# Nanobody design against a YciI family protein

The target is a YciI family protein from Alicyclobacillus: MKHVALLTEGTQPACEGIVEEHRKYLTELRLKGLLASSGPFQNVTGGLLIYNVADFDAALEIIRHDPIIESGCRHFELYTWANQD

The starting nanobody, numbered sequentially along its chain, is: QVQLQESGGGLVQAGGSLRLSCTASGRTSSVFYMGWFRQAPGKEREFVATVYTLTSRTDYADSVKGRFTISRDNAKNTVYLQMNSLKPEDTAVYYCAARGLLRGNGPESYAYWGQGTQVTVSS

Structure prediction before any mutation:
Amino acid sequence: MKHVALLTEGTQPACEGIVEEHRKYLTELRLKGLLASSGPFQNVTGGLLIYNVADFDAALEIIRHDPIIESGCRHFELYTWANQD
Amino acid sequence: QVQLQESGGGLVQAGGSLRLSCTASGRTSSVFYMGWFRQAPGKEREFVATVYTLTSRTDYADSVKGRFTISRDNAKNTVYLQMNSLKPEDTAVYYCAARGLLRGNGPESYAYWGQGTQVTVSS
């Protein structure tokens, strides 16, 4: 199981410094093996994050701590993905 | 398992300062929050402060905001509690605690505990 976060444009207008804190957070998740993949969309504001956790509530706690979500710079939708290897 | 080792307690006069430390060892990959609770004589153990280890985001009990600061040493799995402007009502045994990702900040959410260190604030 993976958990997939779809990030979309939020309501906060001033986000430049928050993007750097977001990147630092993703680096920490990757070091703990919790982030399988990530990337911004090229044609719209937002991106996709794929978490390596088995539990939806763990994924929810991870994304709620993301500076880009806490700030209101992005909204998220979170999905449990039964990925087929 | 995770083991927590506290230090830094002692006797101090009101208005004074102390710095507590807590080092986590063992299976620290399961630790996502580290923090402090305290227990005064005849009272229940209460939340003091916590830090989320991945962003260093902190949270504090209302009774200590502005006086206590929790911080983290990135390299050593160590957190510190800087306690300033101490009051007699801060007298308690202070416990380091650690937990995973789930649940809130109550003591029932914390899986790992230190032995406690006494802080005594005299008037």

All structures and binding changes here are computed predictions, with no measurement to confirm them.

## Step 1

Problem: The binder's Ser109, in CDR3, has no stable contact with the target. What does Ser109→Asp do?

Solution: Predicted affinity is essentially unchanged, and the starting sequence remains the working design. Asp109 also lacks a partner. Elsewhere, binder Val31 gains a backbone hydrogen bond to target Lys32, while Tyr33, Arg99 and Leu102 lose contacts with target Glu61.

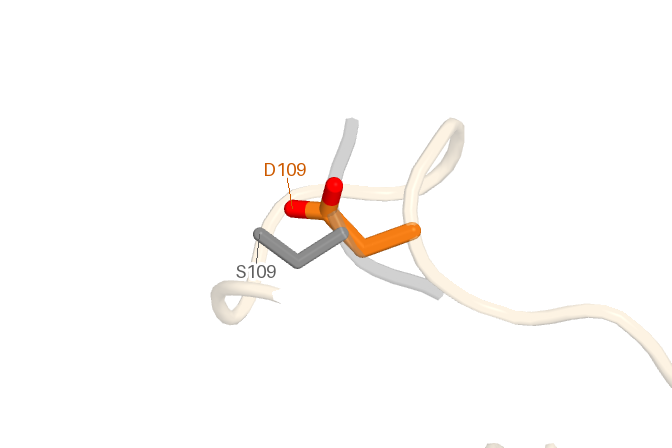
Ser109→Asp, with the old side chain gray and the new one orange; target residues, blue in close-ups, are too distant to appear. Only one of the repeated predictions is pictured each time, with dashes for its possible hydrogen bonds; the text follows the consensus of the predictions, so the two can differ.

## Step 2

Problem: In the binder, CDR1's Phe32 rests against target Lys32 and Leu34, and CDR2's Thr55 against target Tyr25. What follows from Phe32→Leu with Thr55→Ser?

Solution: Predicted affinity falls sharply, and neither is kept. No reliable binding pose emerges. Both side chains shrink, so lost packing is plausible at either site.

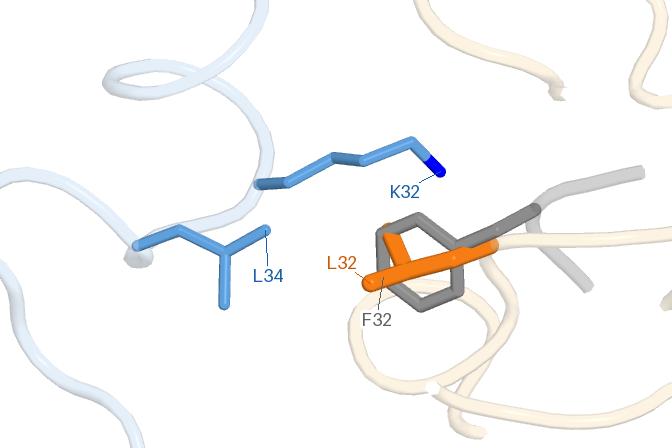
Phe32→Leu beside target Lys32 and Leu34.

## Step 3

Problem: Binder Phe32 touches target Lys32 and Leu34, Arg57 in CDR2 forms a salt bridge with target Glu70, and Ala111 in CDR3 has no lasting contact. How do Phe32→Glu, Arg57→Ala and Ala111→Asp fare together?

Solution: Predicted affinity rises, and all three enter the working design. Glu32 lies against target Lys32 and forms a salt bridge with it, while Ala57 and Asp111 have no stable partners. Binder Val31 gains a backbone hydrogen bond to that lysine, and Tyr33 loses its packing against target His65. The new charge pair may outweigh the lost one, though no replacement is tested alone.

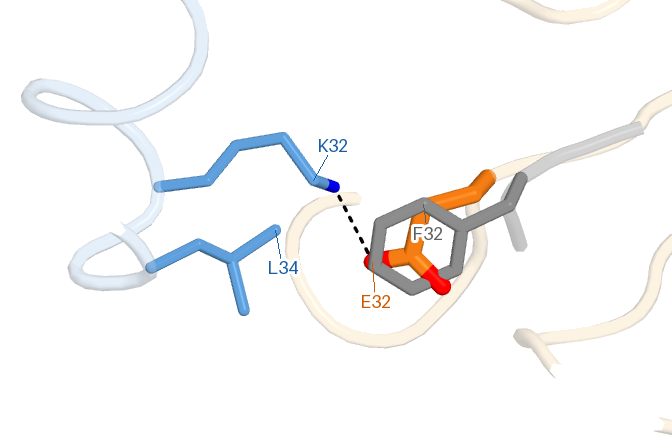
Phe32→Glu with target Lys32 and Leu34.

## Step 4

Problem: Binder Ser29, in CDR1, makes a backbone hydrogen bond to target Lys32, while Thr53, in CDR2, has no regular partner. What is the effect of Ser29→Asn with Thr53→Leu?

Solution: The predicted effect is positive, so both are carried forward. Asn29 keeps the backbone bond and adds another hydrogen bond to the lysine, whereas Leu53 stays unengaged. An amide oxygen suits lysine's amino group, which may explain the gain, although Leu53 could contribute indirectly.

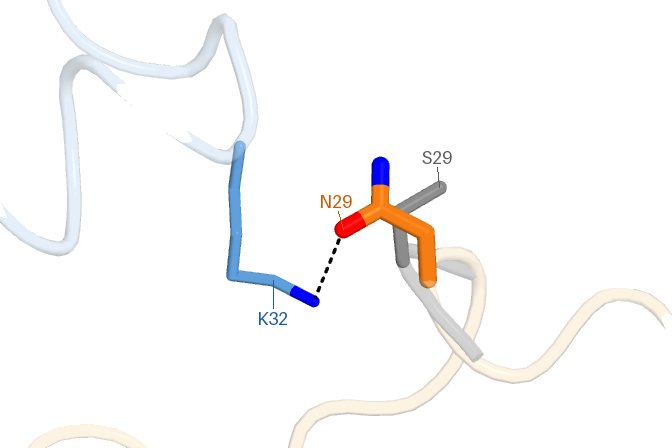
Ser29→Asn next to target Lys32.

## Step 5

Problem: Binder Asn29 now hydrogen-bonds to the positively charged target Lys32. What happens with Asn29→Glu?

Solution: Predicted affinity falls, and Asn29 stays. Glu29 retains only the backbone bond and forms no salt bridge. Its longer side chain probably places the charge poorly: opposite charges still need suitable geometry.

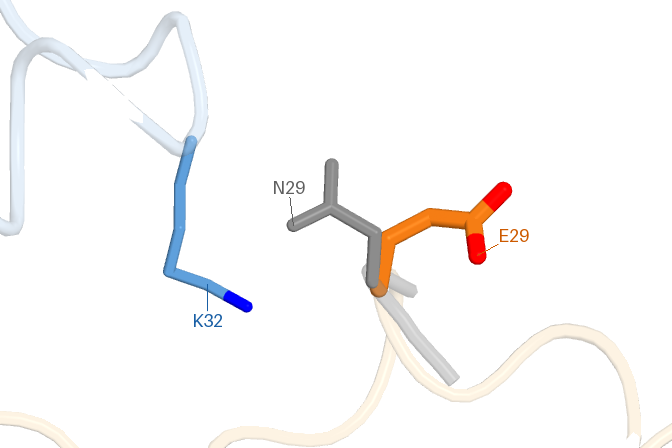
Asn29→Glu next to target Lys32.

## Step 6

Problem: Binder Glu32 pairs with target Lys32. In CDR2, Tyr52 hydrogen-bonds to target Tyr25 and lies against both it and His65. What comes of Glu32→Thr with Tyr52→Glu?

Solution: The predicted effect is strongly negative, and the pair is dropped. The binder cannot be placed with confidence. Removing a charge pair and an aromatic ring together probably weakens two parts of the interface.

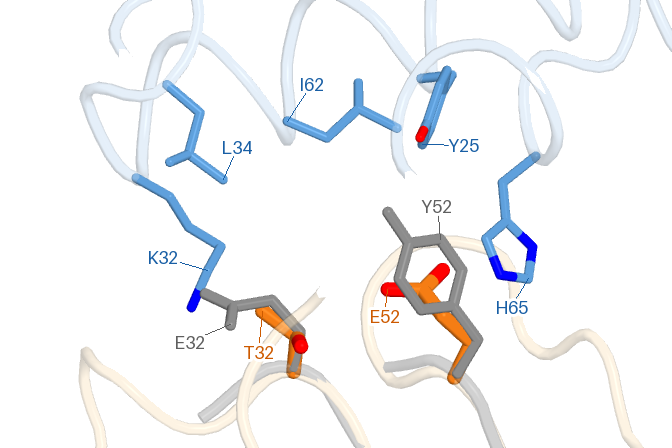
Tyr52→Glu and Glu32→Thr overlaid on the earlier pose, with target Tyr25, Lys32, Leu34, Ile62 and His65.

## Step 7

Problem: Binder Tyr52 touches target Tyr25 and His65. CDR3 meets target Glu61 through Arg99's salt bridge and Leu102's backbone hydrogen bond. What do Tyr52→Ile, Arg99→Gly and Leu102→Ala do?

Solution: Predicted affinity falls steeply, leaving the working design as it is. No dependable complex is modelled. The lost ring, the lost charge or a looser CDR3 could each be responsible.

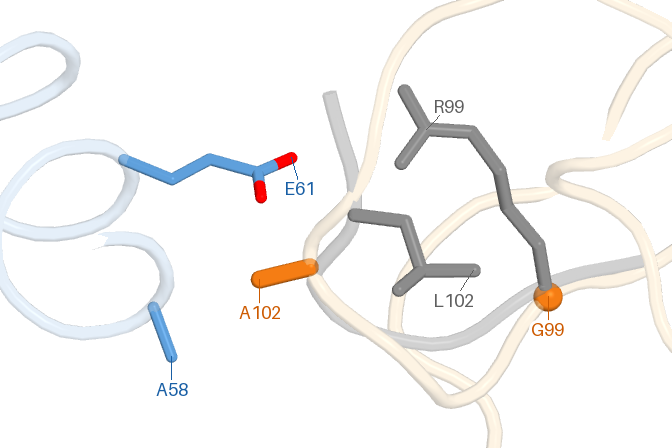
Leu102→Ala and Arg99→Gly overlaid on the earlier pose, near target Ala58 and Glu61.

## Step 8

Problem: CDR1 holds target Lys32 through Asn29's hydrogen bonds, Val31's backbone bond and Glu32's salt bridge. How does it respond to Asn29→Ser, Val31→Ile and Glu32→Pro?

Solution: A large fall in predicted affinity rules out the set. The pose is uncertain, so new contacts are unknown. Proline removes the charge and may distort the loop, but its share cannot be separated from the others.

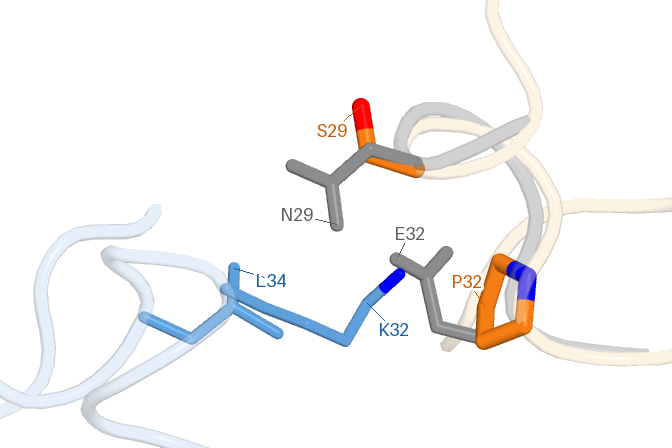
Glu32→Pro and Asn29→Ser superimposed on the earlier pose, with target Lys32 and Leu34.

## Step 9

Problem: Binder Tyr52 meets target Tyr25 and His65, while Leu101 in CDR3 nestles among target Leu34, Ala58, Glu61 and Ile62. What about Tyr52→Val with Leu101→Pro?

Solution: The predicted effect is heavily negative, and both are discarded. No convincing arrangement appears. Valine lacks tyrosine's reach and hydroxyl, and proline probably covers the largely nonpolar patch less well than leucine.

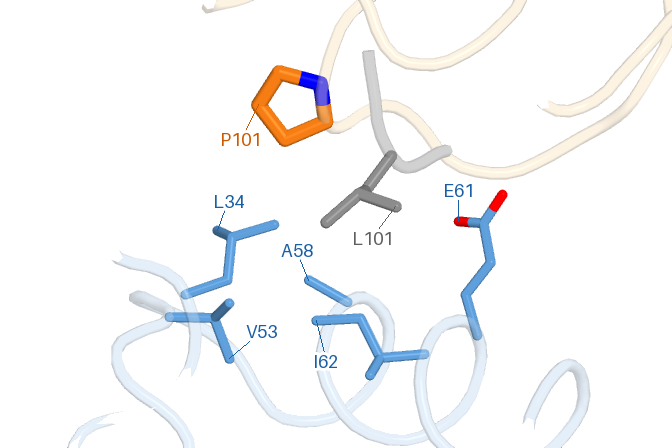
Leu101→Pro overlaid on the earlier pose, among target Leu34, Val53, Ala58, Glu61 and Ile62.

## Step 10

Problem: Binder Thr28, in CDR1, only grazes target Lys32, and Ser109 has no stable contact. What results from Thr28→Ile with Ser109→Asp?

Solution: Predicted affinity rises, and the working design takes both. Ile28 still just brushes the lysine, Asp109 has no partner, and binder Arg99 loses its salt bridge to target Glu61. These contacts do not explain the gain. Asp109 was neutral in step 1, which points tentatively to Ile28, but the surrounding sequence has since changed.

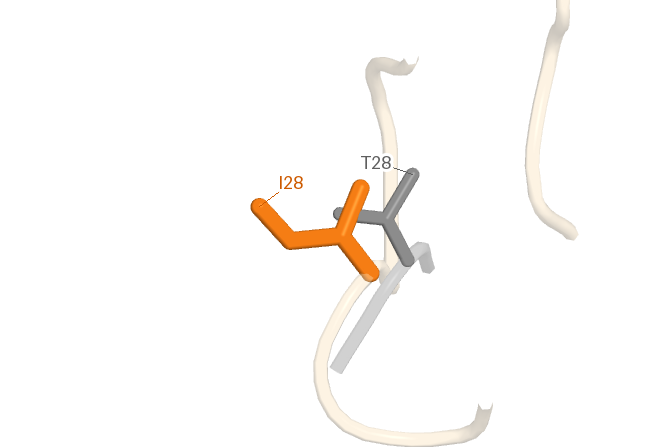
Thr28→Ile, with no target residue near enough to draw.

## Step 11

Problem: Binder Leu54, in CDR2, lies along a target helix at Tyr25, Glu28, Leu29 and Lys32. Binder Leu101 touches target Glu61 and Ile62. How do Leu54→Val and Leu101→Asp fare?

Solution: Predicted affinity falls a long way, so both leucines stay. The model finds no trustworthy pose. Valine may be too short, and aspartate would bring negative charge to a nonpolar patch beside target Glu61.

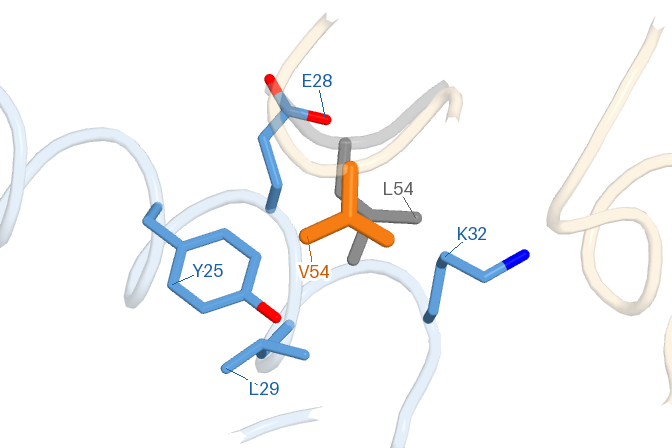
Leu54→Val superimposed on the earlier pose, beside target Tyr25, Glu28, Leu29 and Lys32.

## Step 12

Problem: Binder Arg103, in CDR3, makes no persistent target contact. What does Arg103→Gly do?

Solution: The predicted effect is positive, and Gly103 is kept. It has no partner either, but binder Leu101 gains contact with target Ala58. Binder Leu54 loses target Leu29, and Leu102 loses its backbone bond to target Glu61. Glycine's flexibility may help the loop settle, though the contacts give no clear explanation.

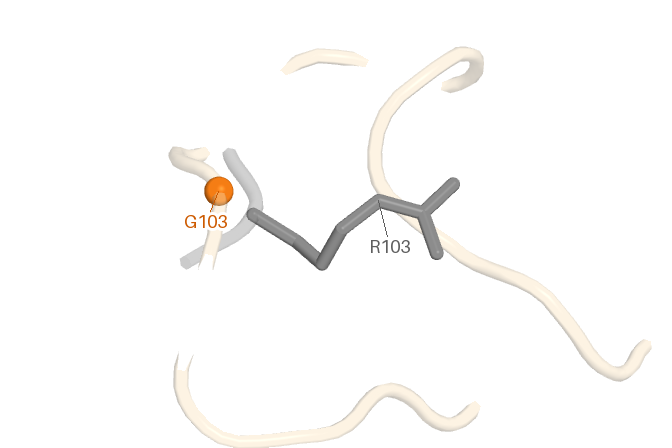
Arg103→Gly, with no target residue close enough to show.

## Step 13

Problem: Binder Tyr33, in CDR1, hydrogen-bonds to target Glu61 and His65, and Tyr52 engages target Tyr25 and His65. What follows from Tyr33→Gly with Tyr52→Asn?

Solution: Predicted affinity falls drastically, and both tyrosines remain. The binder's placement becomes unreliable, probably because neither small residue reaches the target helices as a hydroxyl-tipped ring does.

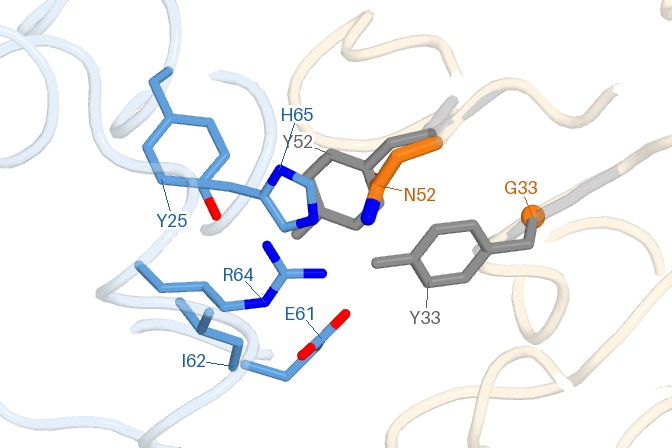
Tyr52→Asn and Tyr33→Gly overlaid on the earlier pose, with target Tyr25, Glu61, Ile62, Arg64 and His65.

## Step 14

Problem: Binder Val31 makes a backbone bond to target Lys32, and Leu101 contacts target Leu34, Ala58, Glu61 and Ile62. What happens with Val31→Tyr and Leu101→Ile?

Solution: The predicted effect is strongly negative, and neither is adopted. Tyr31 keeps the backbone bond, but Ile101 misses target Leu34, which binder Glu32 now touches. Binder Asn29 loses its backbone bond to target Lys32, and Tyr33 its hydrogen bond to target Glu61. Added bulk or altered branching may push these neighbours out of alignment.

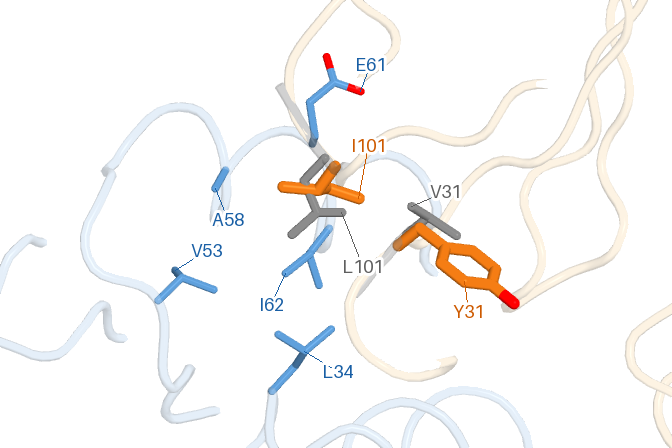
Leu101→Ile and Val31→Tyr, with target Leu34, Val53, Ala58, Glu61 and Ile62.

## Step 15

Problem: Binder Asn29 has a backbone bond to target Lys32, Leu54 touches target Tyr25, Glu28 and Lys32, and Leu102 rests on target Asp55, Asp57 and Ala58. What do Asn29→Asp, Leu54→Phe and Leu102→Val bring?

Solution: Predicted affinity falls sharply, and the set is dropped. No pose is well supported. Phenylalanine may crowd the helix or valine may fall short, and a cost from aspartate cannot be excluded.

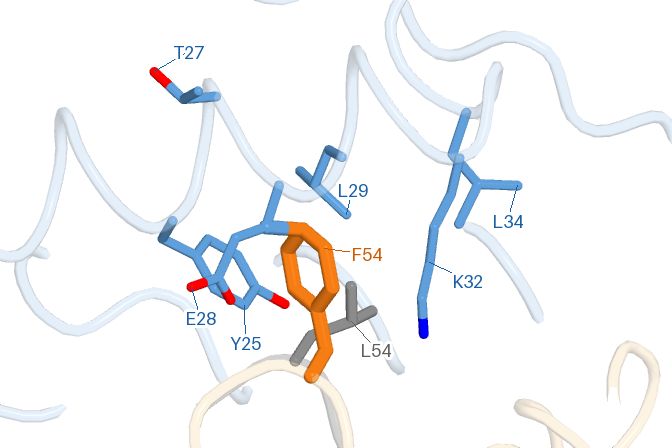
Leu54→Phe overlaid on the earlier pose, with target Tyr25, Thr27, Glu28, Leu29, Lys32 and Leu34.

## Step 16

Problem: Binder Thr55 sits against target Tyr25. What is the effect of Thr55→Gln?

Solution: The predicted effect is large and negative, so Thr55 stays. The binder adopts a different pose, with Gln55 against the target's Asn52. The longer side chain probably fits poorly at the original site.

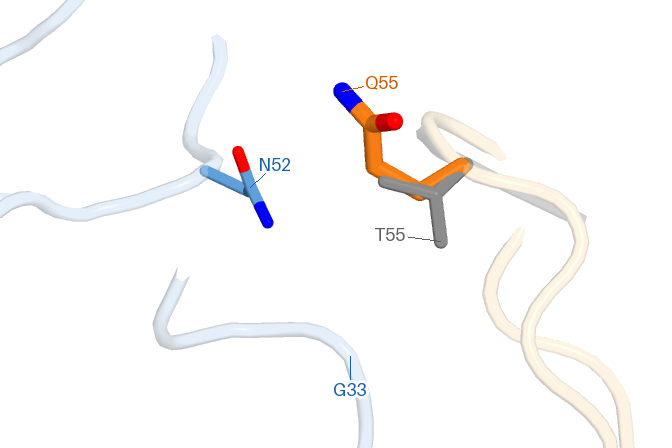
Thr55→Gln near target Gly33 and Asn52, with the earlier binder laid onto the variant's pose.

## The final design

The best design is the working design from step 12: QVQLQESGGGLVQAGGSLRLSCTASGRINSVEYMGWFRQAPGKEREFVATVYLLTSATDYADSVKGRFTISRDNAKNTVYLQMNSLKPEDTAVYYCAARGLLGGNGPEDYDYWGQGTQVTVSS

It carries Thr28→Ile, Ser29→Asn, Phe32→Glu, Thr53→Leu, Arg57→Ala, Arg103→Gly, Ser109→Asp and Ala111→Asp. Its predicted affinity is far above that of the start, and its interface is modelled with confidence.

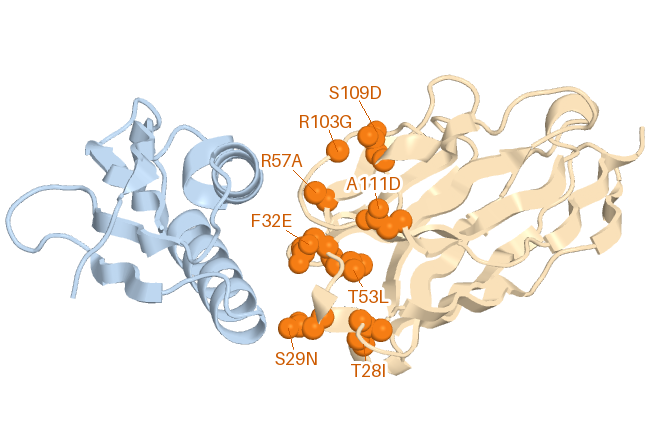
The final complex, with the target pale blue, the binder pale orange and side chains that differ from the start as orange spheres.

## What this target wants

Around target Lys32, the predictions favor a polar CDR1, with glutamate at binder position 32 for a salt bridge and backbone hydrogen bonds from Asn29 and Val31.

Along the target helices, they favor tyrosines and nonpolar side chains of matching shape. Binder Tyr33 bonds to target Glu61 and His65, while binder Tyr52, Leu54 and Thr55 gather around target Tyr25. In CDR3, Leu101 covers target Leu34, Ala58, Glu61 and Ile62, Leu102 extends the contact to target Asp55 and Asp57, and glycine is preferred to arginine at 103.

The predictions disfavor glutamate at binder position 29 and glutamine at 55, each tested alone. They also argue against replacing the interface tyrosines or leucines, even with similar residues, although that evidence comes entirely from combined replacements.